Mutating a minibinder against ribose-5-phosphate isomerase

An isoleucine on a strand near the end of the target chain sits in the middle of this binding site, with lysines and glutamates around it. The target is ribose-5-phosphate isomerase from Lactobacillus, and the binder is a 90-residue miniprotein. Nothing here is measured at the bench; every structure and every effect on binding is a model's prediction.

Target sequence: MRKISAISELAFTKLKAHDQICLGGGSNVFDLAKKIKEENLPIKLYSPSELTRLNCAEIGLNVQSINEATHFDLAFDGADSVDENLNALKSNGGIHFFEKLAAERASEYILLVPGQKVTKELSPAVQLCIEVAADAAESVLTFCKEKDLQAQIRQGVAVASFARSPLGNYLIDINSKTWKNIDQLNQELLALNGVVSSSYFHNLVTSIITTNKQNKSIEIKKGE

Starting binder: GEGVDIELSIDDDGNLNADVYSERRDPLTITDYNPDGDDTIVELARALLEFLGRFFPAITDEVIEEFLEILRENDDDLDVLQQLIIDKLN

Co-folded model of the target and the binder:
Amino acid sequence: MRKISAISELAFTKLKAHDQICLGGGSNVFDLAKKIKEENLPIKLYSPSELTRLNCAEIGLNVQSINEATHFDLAFDGADSVDENLNALKSNGGIHFFEKLAAERASEYILLVPGQKVTKELSPAVQLCIEVAADAAESVLTFCKEKDLQAQIRQGVAVASFARSPLGNYLIDINSKTWKNIDQLNQELLALNGVVSSSYFHNLVTSIITTNKQNKSIEIKKGE
Amino acid sequence: GEGVDIELSIDDDGNLNADVYSERRDPLTITDYNPDGDDTIVELARALLEFLGRFFPAITDEVIEEFLEILRENDDDLDVLQQLIIDKLN
Repeated sequence: MRKISAISELAFTKLKAHDQICLGGGSNVFDLAKKIKEENLPIKLYSPSELTRLNCAEIGLNVQSINEATHFDLAFDGADSVDENLNALKSNGGIHFFEKLAAERASEYILLVPGQKVTKELSPAVQLCIEVAADAAESVLTFCKEKDLQAQIRQGVAVASFARSPLGNYLIDINSKTWKNIDQLNQELLALNGVVSSSYFHNLVTSIITTNKQNKSIEIKKGE
Repeated sequence: GEGVDIELSIDDDGNLNADVYSERRDPLTITDYNPDGDDTIVELARALLEFLGRFFPAITDEVIEEFLEILRENDDDLDVLQQLIIDKLN
């Protein structure tokens, strides 16, 4: 069994007996799950991710849907990009609707990310993802065209169709040269009829755990 | 200047904490975790400076090496490092 990461080791130190803990996705979160199982900590586990619940069940952890709880003491997840204000893009998984519900229910929402994903500005290499009802997808594409933004409906991988979120919605990936104006863009997209959620996490992240170039753990918390 | 202020300290577990304030962003607390308790002040300072360079471009690799040499020459005094950072960012 592979050694767990320094990120996951630090994350484990934050757990208290009888906490309600939400586990998102990614290798750091799964390493944390393995540590929880190994130490047999008496905590209640939930996840917004069907894949995380399945993978945890395979190692003997009972992880419930977030529908089984209205509050989490801590929620852990990964991210694709995090900026200096701890705003984040979580675009590739296509489940940001559920991840935002988890974040909103958590007293602390902590991202576990490699150091290279933490930068001054959100990385333009990461797309903004919009979850939208299929019948409303053209409204989003038209809006993006008018703003001179590249946008496309995400393709299915093993099925000859567009990808569908767990709610059955389309995912539209939007690319930009910069995310400096993402707050306004996000607000305008969310105002379009039929848009369910976006992959932009604004004022939801309370801290991150990452590493420096020497693979030492660094924690960054928002101050008051 | 950016109006940046920073306060450095070592906690009881030997971690280096940096409280970073500026007028242009929310305040942050950065903690360089020292899990075995055996990292030197210079090692912790290097990690902090490398990370600050991600947010503050003025903290280049050359600046980092200069600051670490000054820190060593001044008995690893964090107040010296703190002032160097403040002066560089303002």

That isoleucine is the target's I220. The binder's third strand pairs with the target backbone around it, while the binder's first helix lies alongside. Each design mutates the working design, meaning the best binder so far. Residues numbered 24 to 61 below are the binder's, and all others are the target's.

The first design makes F51Y in the helix, where phenylalanine rests against target V118, T210, I218 and I220. Predicted affinity worsens sharply. Tyrosine keeps only the isoleucines, and binder Y33 loses its backbone pairing with target S217. The added hydroxyl is probably hard to accommodate in this largely nonpolar spot. The starting binder remains the working design.

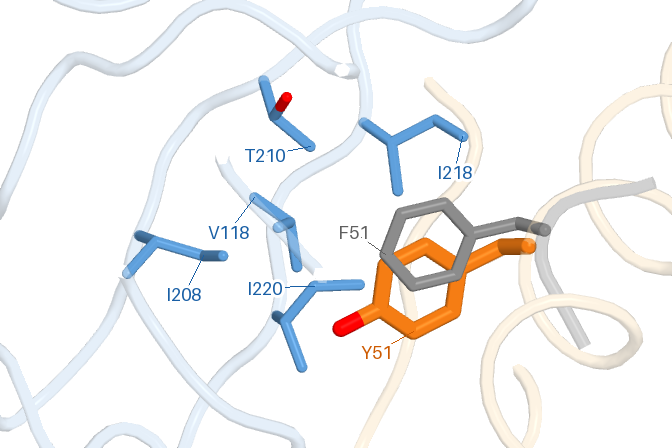
F51Y near target V118, T210, I218 and I220, with the old side chain gray, the new one orange and target residues blue. Throughout, dashed lines are the polar contacts of just the one model drawn; some don't hold up in repeat predictions, and the text doesn't count them.

F51V replaces the same ring with a small branched side chain. It appears beneficial to predicted binding and enters the working design. Valine also keeps only I218 and I220, so losing V118 and T210 cannot alone explain the tyrosine result. A smaller residue may let the binder settle better, as new hydrogen bonds from its backbone to target N85 and K216 suggest.

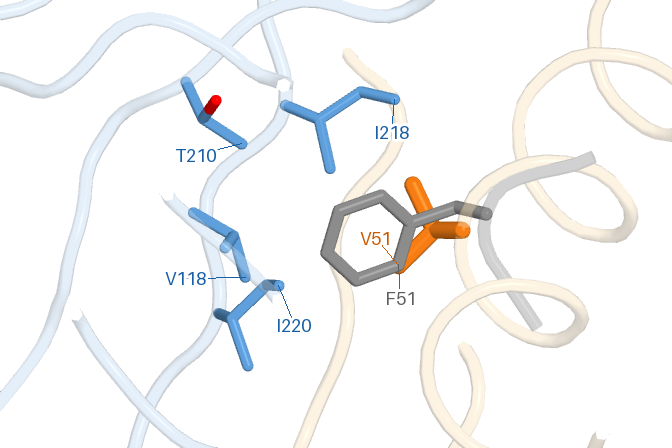
F51V with target V118, T210, I218 and I220.

A47H changes a helix alanine that touches target N212 and K216. Modelled affinity stays about level with the working design. Histidine hydrogen-bonds to N212 and Q214, but binder E50 loses its bonds to N212 and the K213 backbone, so the gains and losses may cancel. Alanine stays.

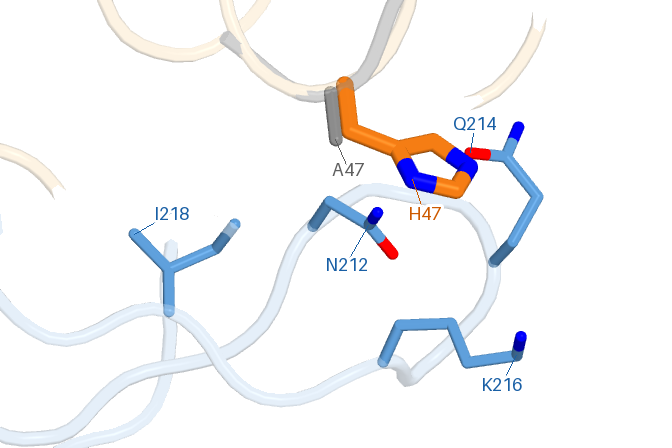
A47H with target N212, Q214, K216 and I218.

D32E lengthens a strand aspartate that forms a salt bridge with target K216. Computed binding is steady. Glutamate gives up the bridge and only grazes S217 and I218, suggesting that this charge pair contributes little. The mutation is set aside.

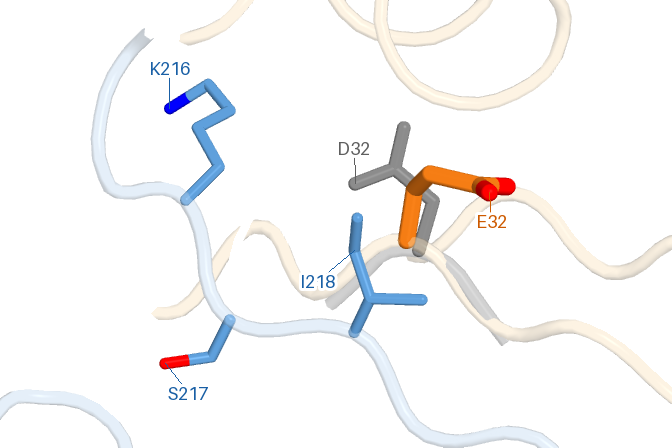
D32E beside target K216, S217 and I218.

L28Q puts a polar group in place of a strand leucine lying against target I220. Predicted affinity is maintained. Glutamine still touches I220 and adds a hydrogen bond to the E84 backbone, perhaps making up for its less hydrophobic surface. The working design keeps leucine.

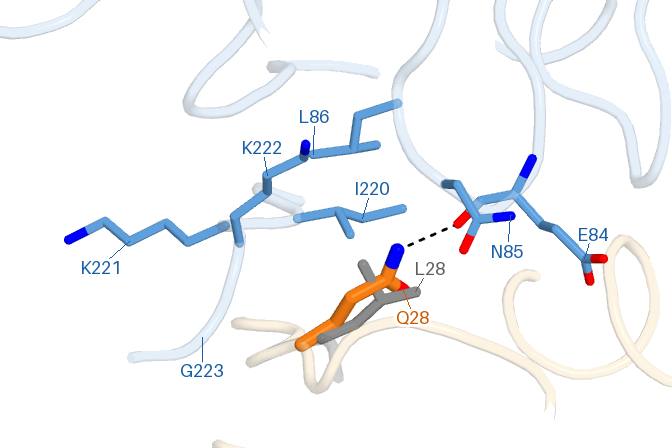
L28Q among target E84, L86, I220 and K222.

R25E reverses the charge of a loop arginine that forms a salt bridge with target E84 but also lies near the positive K120. The mutation appears inconsequential for modelled binding and is not kept. Glutamate makes no lasting target contact, so it may shed an attraction and a repulsion together.

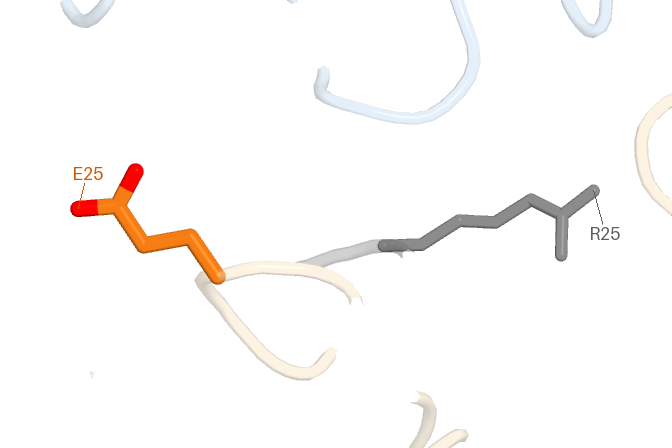
R25E, with the old binder laid onto the new pose and no target residue close enough to draw.

D26G removes a loop side chain paired with target K222, at a residue whose backbone hydrogen-bonds to N85. The working design's predicted affinity is retained. Glycine merely brushes N85, so these polar contacts seem dispensable. Aspartate stays.

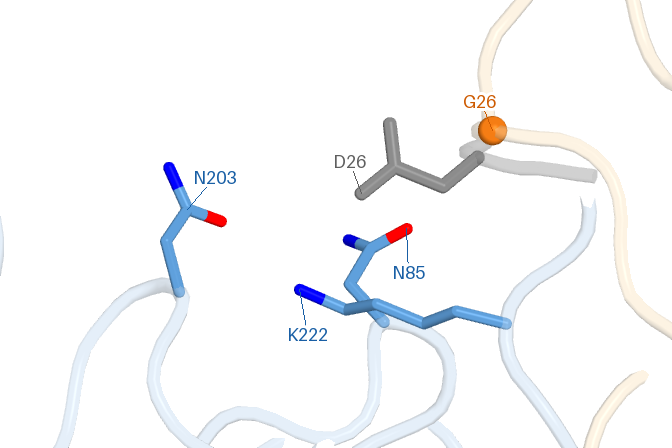
D26G near target N85, N203 and K222.

R25M puts a neutral side chain in place of the arginine beside target E84 and K120. Computed binding is higher, and the mutation joins F51V in the working design. Methionine still leans on E84, while binder R24 takes over the salt bridge and touches K120. Relief of repulsion may help, but R24 now lies near that lysine too, so the benefit may come from how the whole loop sits.

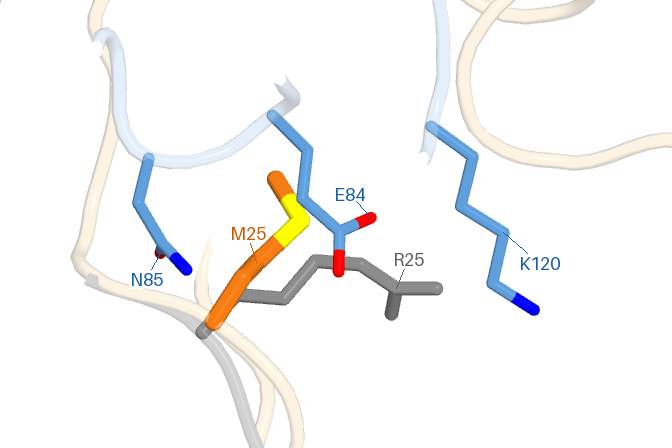
R25M with target E84, N85 and K120.

The next design combines E50L and R54P in the helix. E50 hydrogen-bonds to target N212 and the K213 backbone, while R54 touches G115 and V118 and bonds to the backbones of G115 and K120. Predicted affinity worsens, and neither mutation is kept. Leucine lies against N212 and Q214 without hydrogen bonds, and proline scarcely reaches V118 and K120. Proline lacks a backbone NH and may distort the helix, but the two effects cannot be separated.

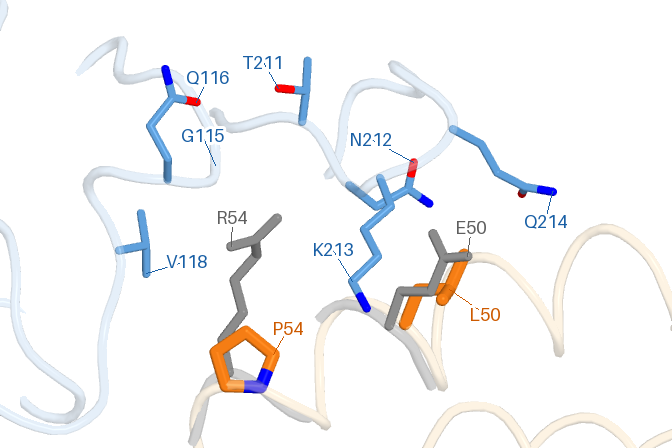
E50L and R54P with target G115, V118, N212, K213 and Q214.

M25K and D61Q also come together, changing the methionine against target E84 and a second-helix aspartate paired with K213. The combination appears severely detrimental to modelled binding and is dropped. Lysine bridges to E84 near the like charge of K120, binder R24 loses its contacts with both, and glutamine hardly meets K213. Restoring a positive charge at 25, losing the bridge at 61, or both could be responsible.

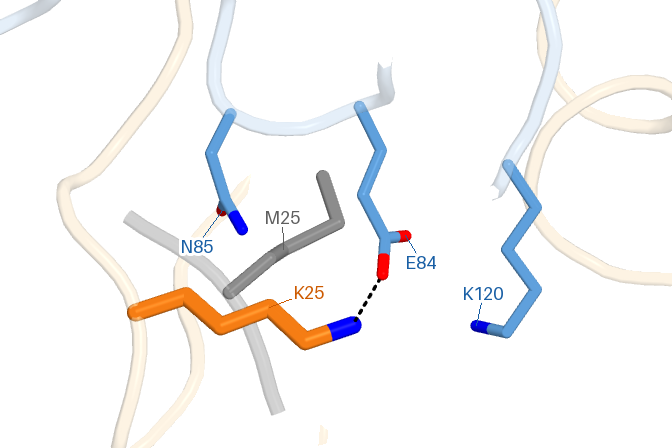
M25K with target E84, N85 and K120.

R54V shortens the helix arginine that contacts target G115, V118 and K120. Predicted affinity is about that of the working design. Valine touches only T119, so the arginine's contacts seem replaceable, and their loss is unlikely by itself to explain the proline design. Valine is not carried forward.

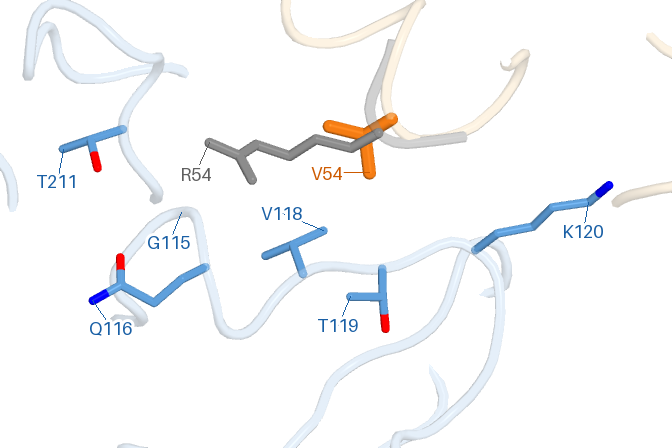
R54V near target G115, V118, T119 and K120.

F55N replaces a helix phenylalanine nestled among target E84, V118, T119 and I220. Computed binding is far lower. The binder can no longer be placed reliably, so there are no new contacts to interpret. A small polar amide probably cannot replace the ring's broad nonpolar surface. Phenylalanine stays.

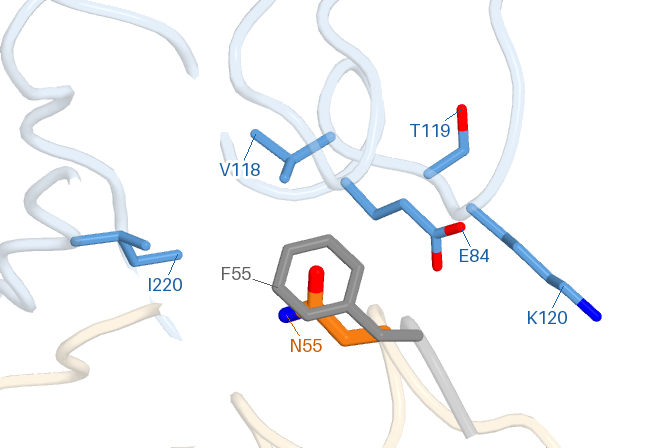
F55N laid onto the earlier design's pose, with target E84, V118, T119, K120 and I220.

D32V and R54W change the strand aspartate, which now touches target K216 and I218, and the arginine against G115 and V118. Predicted affinity improves, and both enter the working design. Valine touches K216 without a salt bridge. Tryptophan covers G115, V118 and T210 and keeps the backbone bond to K120, while binder Y33 gains backbone pairing with S217. The large ring may bury more surface, and valine generally suits strands, but neither mutation can be credited alone.

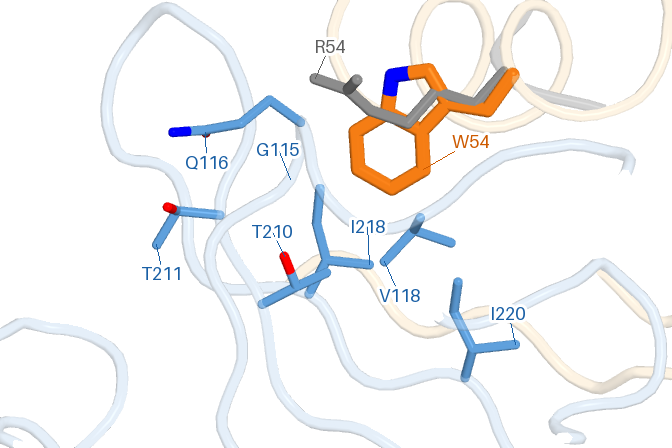
R54W with target G115, V118, T210, I218 and I220.

T29R alters a strand threonine whose backbone pairs with target K221. It appears to make little difference to predicted binding. Arginine keeps the same bond and adds nothing, as might be expected where the contact runs through the main chain. Threonine stays.

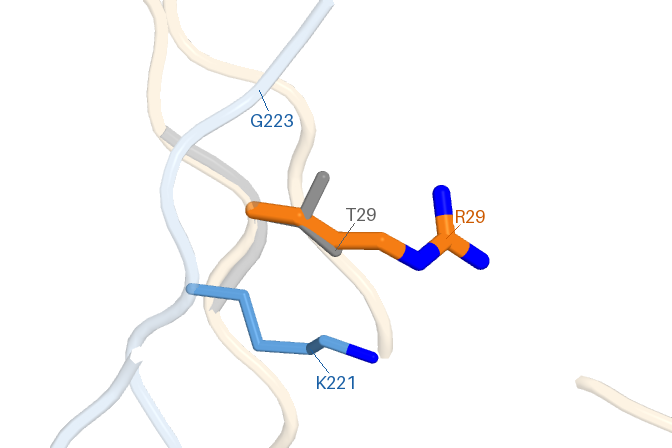
T29R beside target K221 and G223.

Y33D replaces a loop tyrosine that touches target L10 and S217, hydrogen-bonds to K14 and E219, and pairs with the S217 backbone. Modelled affinity is roughly retained. Aspartate loses the bonds to K14 and E219 but keeps the rest, suggesting that the ring and its hydroxyl are not essential. Tyrosine stays.

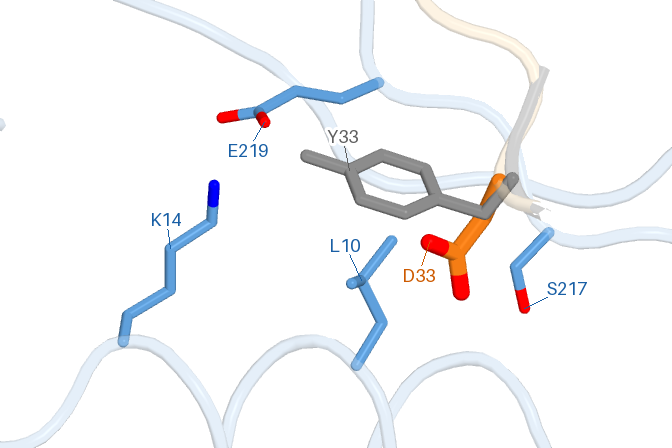
Y33D with target L10, K14, S217 and E219.

The best design overall carries R25M, D32V, F51V and R54W. It is predicted to bind far better than the starting binder, and its interface is modelled with confidence.

Final binder: GEGVDIELSIDDDGNLNADVYSERMDPLTITVYNPDGDDTIVELARALLEVLGWFFPAITDEVIEEFLEILRENDDDLDVLQQLIIDKLN

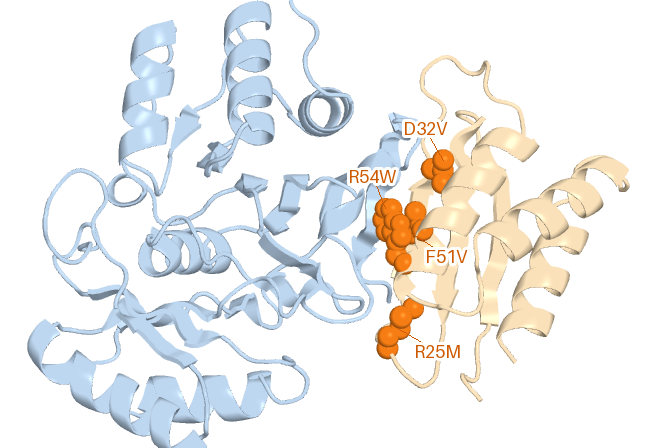
The final complex, with the target pale blue, the binder pale orange and the side chains that differ from the start as orange spheres.

The predictions favor a binder that pairs its backbone with target S217, E219, K221 and G223 and covers I218 and I220 with nonpolar side chains, here L28, I30, V51 and F55. In the helix, they favor keeping phenylalanine at 55 and using a compact valine at 51, with tryptophan at 54 favored in company with valine at 32 on the strand. Beside target E84 and K120, neutral methionine at 25 fares best of the residues tried. Positions 26, 28, 29, 33 and 47 tolerate the substitutions made, and extra hydrogen bonds at 28 or 47 bring no clear gain. The predictions argue against tyrosine at 51 and a small polar residue at 55. They also disfavor two combinations whose parts remain unresolved: leucine at 50 with proline at 54, and lysine at 25 with glutamine at 61.